# A nanobody against the loops and strands of a peptidase C51 domain

A serine sits in a loop near the target's N terminus, offering hydrogen bonds beside a patch of strands studded with hydrophobic side chains. The target is a peptidase C51 domain-containing protein from Hyphomicrobiales, and the binder is a nanobody.

Target sequence: MDQLAALNTPTSSTPSSNRIVGGRPAGCPSAFCGCGAALRVFGRIVPELNLAANWLRFPRTSPAPGMVAARRGHVFVLEQHVGGDVWMAYDANSGGHTTRIHARSLRGYTVVNPRGAEI

Starting nanobody: QVQLQESGGGLVQAGGSLRLSCAASGYSVSDLNHAWYRQAPGKEREFVAAILTDGGTSYADSVKGRFTISRDNAKNTVYLQMNSLKPEDTAVYYCAAFDSASDRLVFYWGQGTQVTVSS

Folding the sequences together gives this model.
């Protein structure tokens, strides 16, 4: 079966390039991309990771599901590969104070392994 | 309903150019991400290029610098400009629209258009 044809059954009747899956999580600050990513990855708030830049301290890695794309000012979690450097992302605080699952390019981001930190 | 129709394929000499069109109906092209994929005989379908709702673009390494994806919201059409064509570019080219429905990636496919590059 072709991976690209995995969705032969029609989904909902209204197509959308993004899926809003929530707002700001309880306990997160108003700038919540890092906090939301930590909830997705670790299941808990990690206060040091509320700042997106602190995600860059994790070891760099090749893109894969569960890894995190980070830059100063924003982070998102890689969910599913689309092709090239395009991934479906869990993207907290991605506009309108919402968390979205939507497509993002990795251009301008460093991909890190949040479970590889010893330091 | 989401419908995509490709056109602009054909036979071209190596070094030549073609522009593929993907006419969309049933939705606005500004609402979904789009990609071009291609499939040569006996090979798996492969990613060529994507354009995201925010206008960001991504390309496979094999086509960077030669192919350009674009979109015209007024004509509800996505394009693939293909320059400096090589025999290796010979394939059926498929337009796709994609979004994140439920827990997995959803693709809507066109019928494909044949591109044949003669040496």
């Amino acid at each position: 079966m072709d991976q690209l044809a995995a969705l032969n059954t029609p989904t909902s009747s209204t197509p959308s390039s993004n899926r809003i899956v929530g707002g700001r999580p309880a306990g997160c600050p108003s700038a919540f991309c890092g906090c939301g990513a930590a909830l997705r990855v670790f299941g808990r708030i990690v206060p040091e990771l509320n700042l997106a830049a602190n995600w860059l301290r994790f070891p760099r890695t090749s893109p894969a599901p569960g890894m995190v794309a980070a830059r100063r000012g924003h982070v998102f979690v890689l969910e599913q590969h689309v092709g090239g450097d395009v991934w479906m992302a869990y993207d907290a605080n991605s506009g309108g104070h919402t968390t979205r699952i939507h497509a993002r390019s990795l251009r301008g981001y460093t991909v890190v392994n949040p479970r590889g930190a010893e330091i | 309903q989401v419908q995509l129709q490709e056109s602009g394929g054909g036979l071209v000499q190596a070094g030549g150019s073609l522009r593929l069109s993907c006419a969309a109906s049933g939705y606005s092209v500004s609402d979904l991400n789009h990609a071009w994929y291609r499939q040569a005989p006996g090979k798996e379908r492969e990613f060529v290029a994507a354009i995201l709702t925010d206008g960001g673009t991504s390309y496979a390494d094999s086509v960077k610098g030669r192919f350009t994806i674009s979109r015209d919201n007024a004509k509800n059409t996505v394009y693939l400009q293909m320059n400096s064509l090589k025999p290796e570019d010979t394939a059926v080219y498929y337009c796709a629209a994609f979004d994140s429905a439920s827990d997995r990636l959803v693709f809507y496919w066109g019928q494909g258009t044949q591109v044949t590059v003669s040496s």

Structures and binding changes alike came from a computer model's assessment of each variant's interface, not from measurement. Each step mutated the working design, the best nanobody up to that point.

## The serine loop and the hydrophobic patch

Step 1 paired D31Y with F98Q and was predicted to be very damaging. The nanobody's D31 had hydrogen-bonded through its backbone to that serine, target S17, while F98 lay against target V82, M88 and A103. The variant could not be placed reliably. A polar glutamine probably suited this greasy patch poorly, though either mutation could have been responsible.

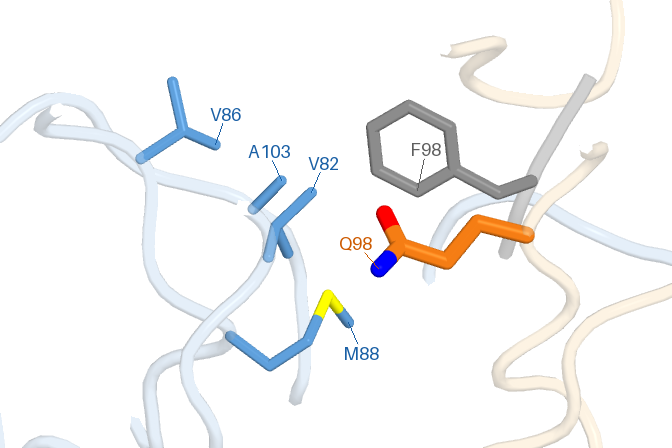
F98Q beside target V82, V86, M88 and A103, with the old side chain in gray, the new one in orange and target residues in blue. Here and below, any dashes link polar atoms that lie close in one sampled model; a bond that most other predictions lack is treated as absent in the text.

Step 2, N33H with A101H, was expected to reduce affinity. N33 had only grazed target S17 and A103, whereas histidine packed against and hydrogen-bonded to both. Nanobody position 101 stayed at the fringe of target R19. The added contacts did not explain the decline, and the starting sequence remained the working design.

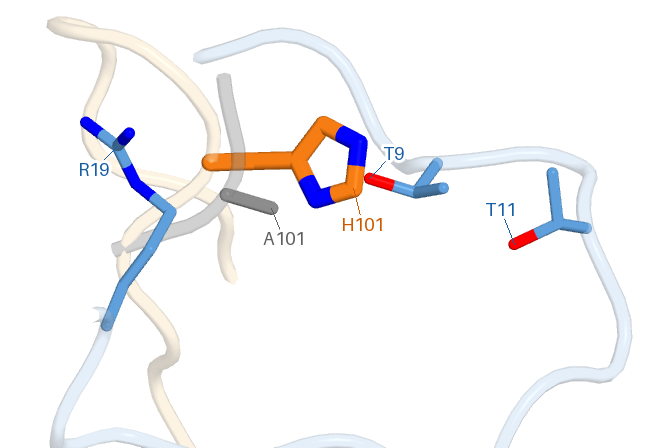
A101H near target T9, T11 and R19.

## Around the target's arginines

Step 3 introduced G56D in CDR2 and was expected to enhance affinity. Glycine had made no lasting contact, but aspartate formed a salt bridge with target R107. Pairing opposite charges was the likely source of the gain, and G56D entered the working design.

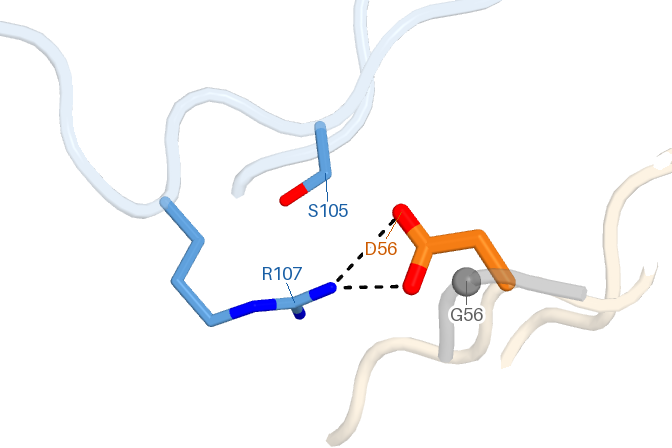
G56D with target S105 and R107.

Step 4 combined D99L and S102G in CDR3 and was predicted to be advantageous. D99 had been only loosely in touch with the target, while leucine settled against target S17. Glycine gave up S102's backbone hydrogen bond to target R19. Nearby, the nanobody's D103 took over from L105 in bonding to target Q80, and its F107 met target V82. The loop may have seated better as a whole, and both mutations were kept.

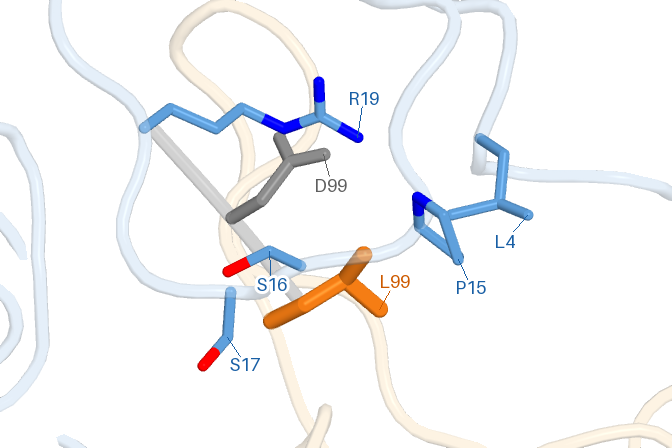
D99L among target L4, P15, S16, S17 and R19.

## The base of CDR3 and the neighboring loops

Step 5, D31K with F107S, was predicted to bind far worse. Lysine preserved the backbone bond to target S17. Serine lost the phenylalanine's contact with target V82, and the nanobody's F98 and D103 let go of target A103 and Q80, respectively. Removing the ring may have loosened CDR3, although the charge reversal could also have mattered.

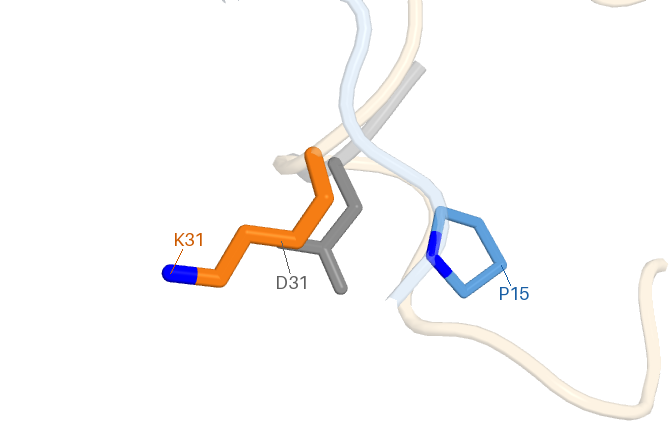
D31K next to target P15.

Step 6 brought S58D and Y108F, a pair predicted to be harmful. S58 had hydrogen-bonded to target D85. Aspartate gained a salt bridge to target R107 and contacts with target V86 and S105, but set its negative charge beside D85. Meanwhile, F108 lost the tyrosine's packing against target L4. Repulsion, lost packing or both may have outweighed the gains.

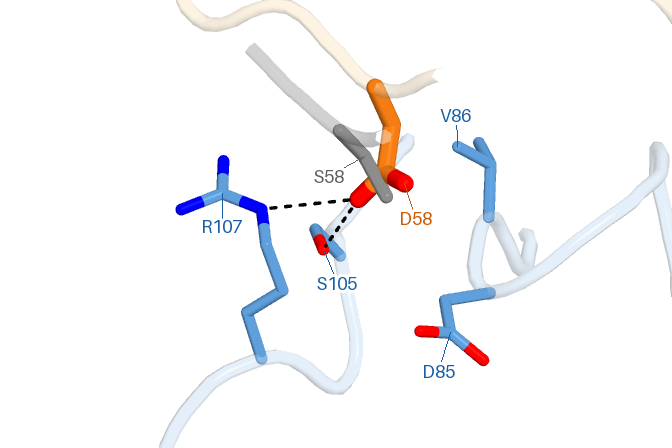
S58D with target D85, V86, S105 and R107.

In step 7, A50L and S100N were expected to reduce affinity sharply. Leucine reached target V86, and asparagine traded a backbone bond to target R19 for packing against target M88 and I101. However, the nanobody's F98 lost touch with target M88 and A103, suggesting that the larger side chains displaced it.

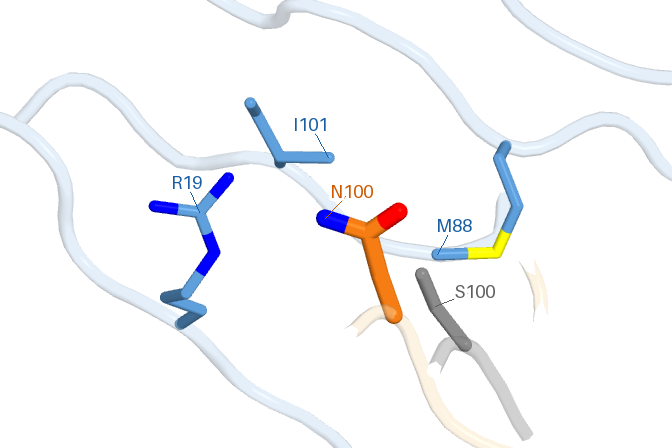
S100N beside target R19, M88 and I101.

Step 8 joined S58I to F107S and was predicted to be highly damaging. It removed both the hydroxyl that bonded to target D85 and the ring that rested on target V82. No dependable binding arrangement emerged, so the new contacts were unknown.

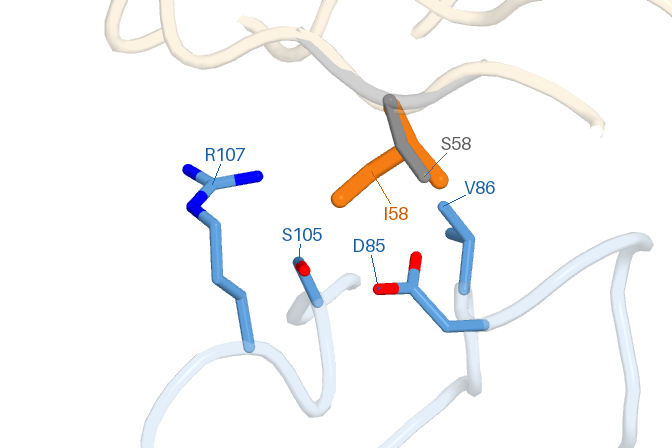
S58I, overlaid on the earlier design's pose, near target D85, V86, S105 and R107.

## Across the face of the strands

Step 9, N33Q alone, was predicted to bind worse. The longer amide packed against target A103, which asparagine had merely brushed. Other contacts formed with target S17 and R19, but the nanobody's F107 left target V82. The extra length may have nudged its neighbors out of place.

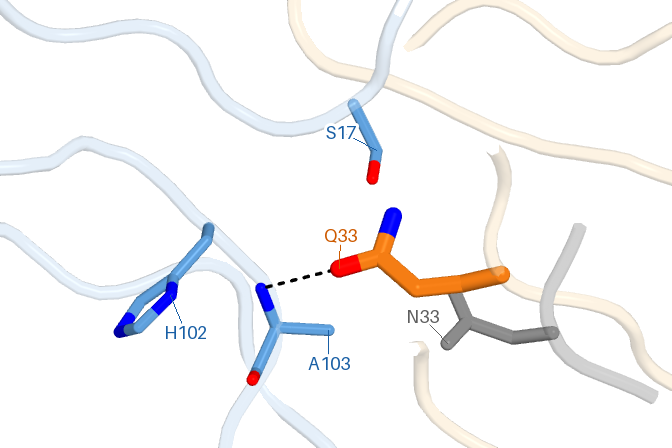
N33Q with target S17, H102 and A103.

Step 10 made L105F and Y108P and was expected to reduce affinity. The nanobody's L105 had spanned target Q80, V82 and M88, whereas phenylalanine lay against target M88 and I101. Proline lost the tyrosine's contact with target L4. The whole nanobody shifted, breaking D31's backbone bond to target S17, perhaps to accommodate a bulkier, stiffer CDR3.

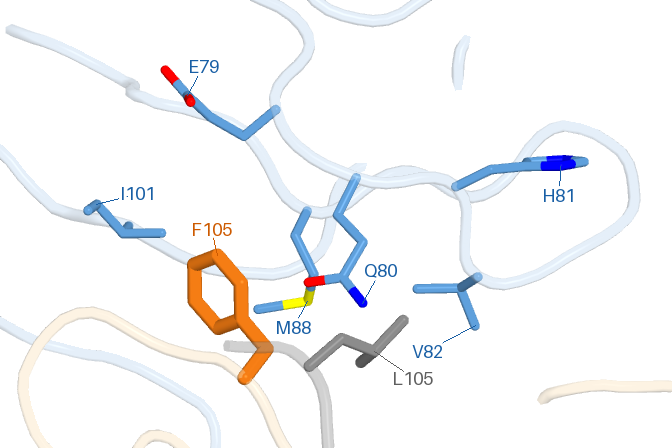
L105F among target Q80, V82, M88 and I101.

Step 11, L52V, was predicted to be very harmful. Leucine had covered target A103 and R104, but valine reached only A103. Both are hydrophobic, so leucine's length or shape probably mattered. The working design still carried just G56D, D99L and S102G.

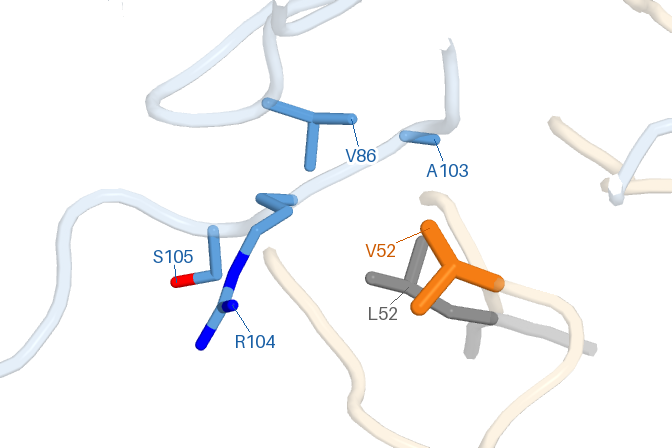
L52V beside target V86, A103, R104 and S105.

## CDR1 and its surroundings

Step 12 paired D31S with N33D and was predicted to bind better. S31 retained the backbone bond to target S17, while D33 packed against that serine and added a backbone hydrogen bond. The nanobody's L32 and F98 also engaged S17, and Y27 met target P15, although L52 slipped off target R104 and F107 off target V82. A closer fit around the serine loop plausibly outweighed those losses. Both mutations were carried forward, their separate effects unknown.

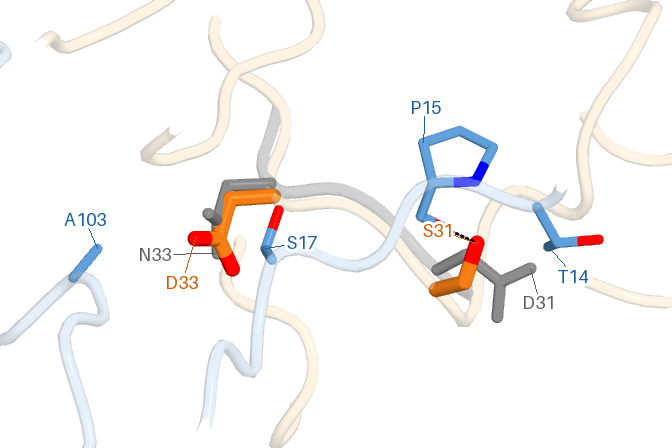
D31S and N33D with target T14, P15, S17 and A103.

In step 13, D33L and F107Y were expected to reduce affinity greatly. Leucine kept the backbone bond to target S17 but leaned onto target V82 and A103, while tyrosine found no stable partner. The nanobody moved, and its F98 lost target M88 and A103. Leucine may have competed with F98 for the hydrophobic patch.

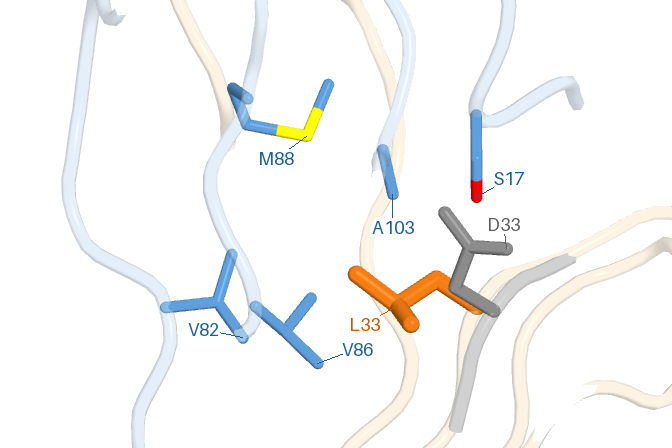
D33L near target S17, V82, M88 and A103, with the old nanobody overlaid on the new pose.

Step 14, Y27V with L52W, was predicted to be severely damaging. Y27 had rested on target P15 and L52 on target A103, and the variant's placement was too uncertain to interpret. Tryptophan may have been too bulky, or valine too short to reach the proline.

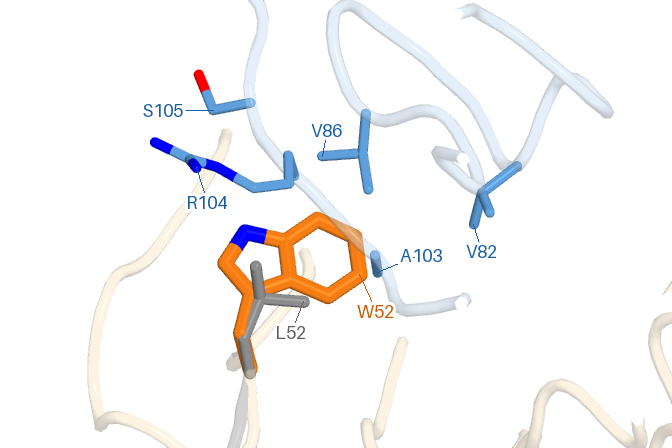
L52W, overlaid on the earlier design's pose, beside target V86, A103 and R104.

Step 15 combined S31G and L99P and was predicted to bind much worse. Glycine maintained the backbone bond to target S17. Proline touched target P15 in place of leucine's S16 and S17, and the nanobody's Y27, F98 and S100 lost contacts even as others formed. Glycine loosens a backbone and proline restricts it, so either could have reshaped these loops.

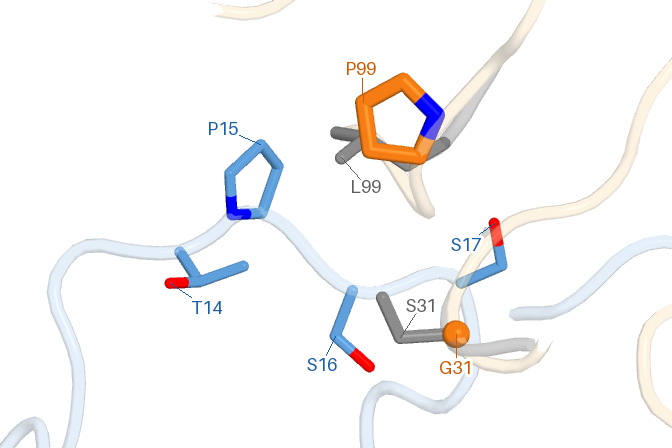
L99P and S31G along target T14, P15, S16 and S17.

Step 16, S58K with L99M, was predicted to be strongly harmful. It replaced the serine bonded to target D85 and the leucine lying along target S16 and S17. Lysine might seem a natural partner for aspartate, but no trustworthy complex was obtained, leaving the cause unresolved.

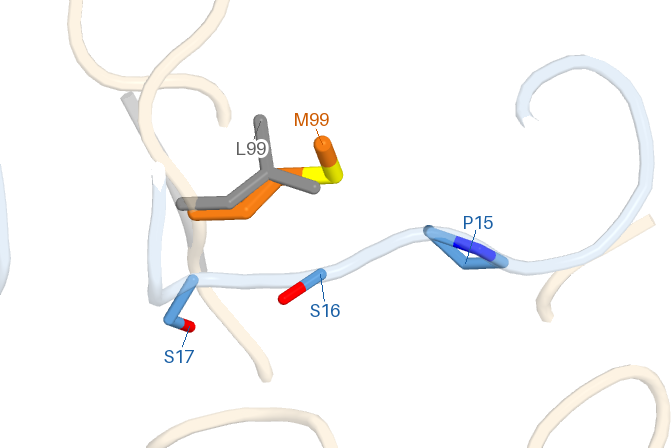
L99M with target P15, S16 and S17.

## The whole interface

The best design was that of step 12, carrying D31S, N33D, G56D, D99L and S102G. It was predicted to bind far better than the start, with a confidently modelled interface.

Final nanobody: QVQLQESGGGLVQAGGSLRLSCAASGYSVSSLDHAWYRQAPGKEREFVAAILTDGDTSYADSVKGRFTISRDNAKNTVYLQMNSLKPEDTAVYYCAAFLSAGDRLVFYWGQGTQVTVSS

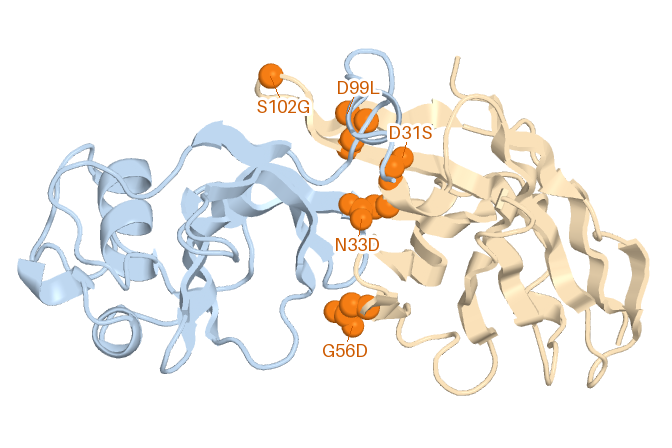
The final complex, with the target in pale blue, the nanobody in pale orange and side chains that differ from the start as orange spheres.

On the strands, the predictions favored closely fitted hydrophobic side chains: the nanobody's F98 over target V82, M88 and A103, flanked by its L52 and L105. Along the target's P15 to S17 loop, they favored backbone hydrogen bonds from S31 and D33, with packing from Y27, L32 and L99. In CDR2, they favored an acid at 56 facing target R107 and a small hydroxyl at 58 facing target D85. The evidence was most direct for D56 and L52, where single mutations isolated the effect.

The predictions disfavored shortening L52 or lengthening position 33 to glutamine. Paired mutations also argued, less directly, against replacing S58, putting serine at 107 or placing proline in CDR3. Above all, extra contacts were no guarantee of better predicted binding, especially when they came at the expense of F98's hold on the hydrophobic patch.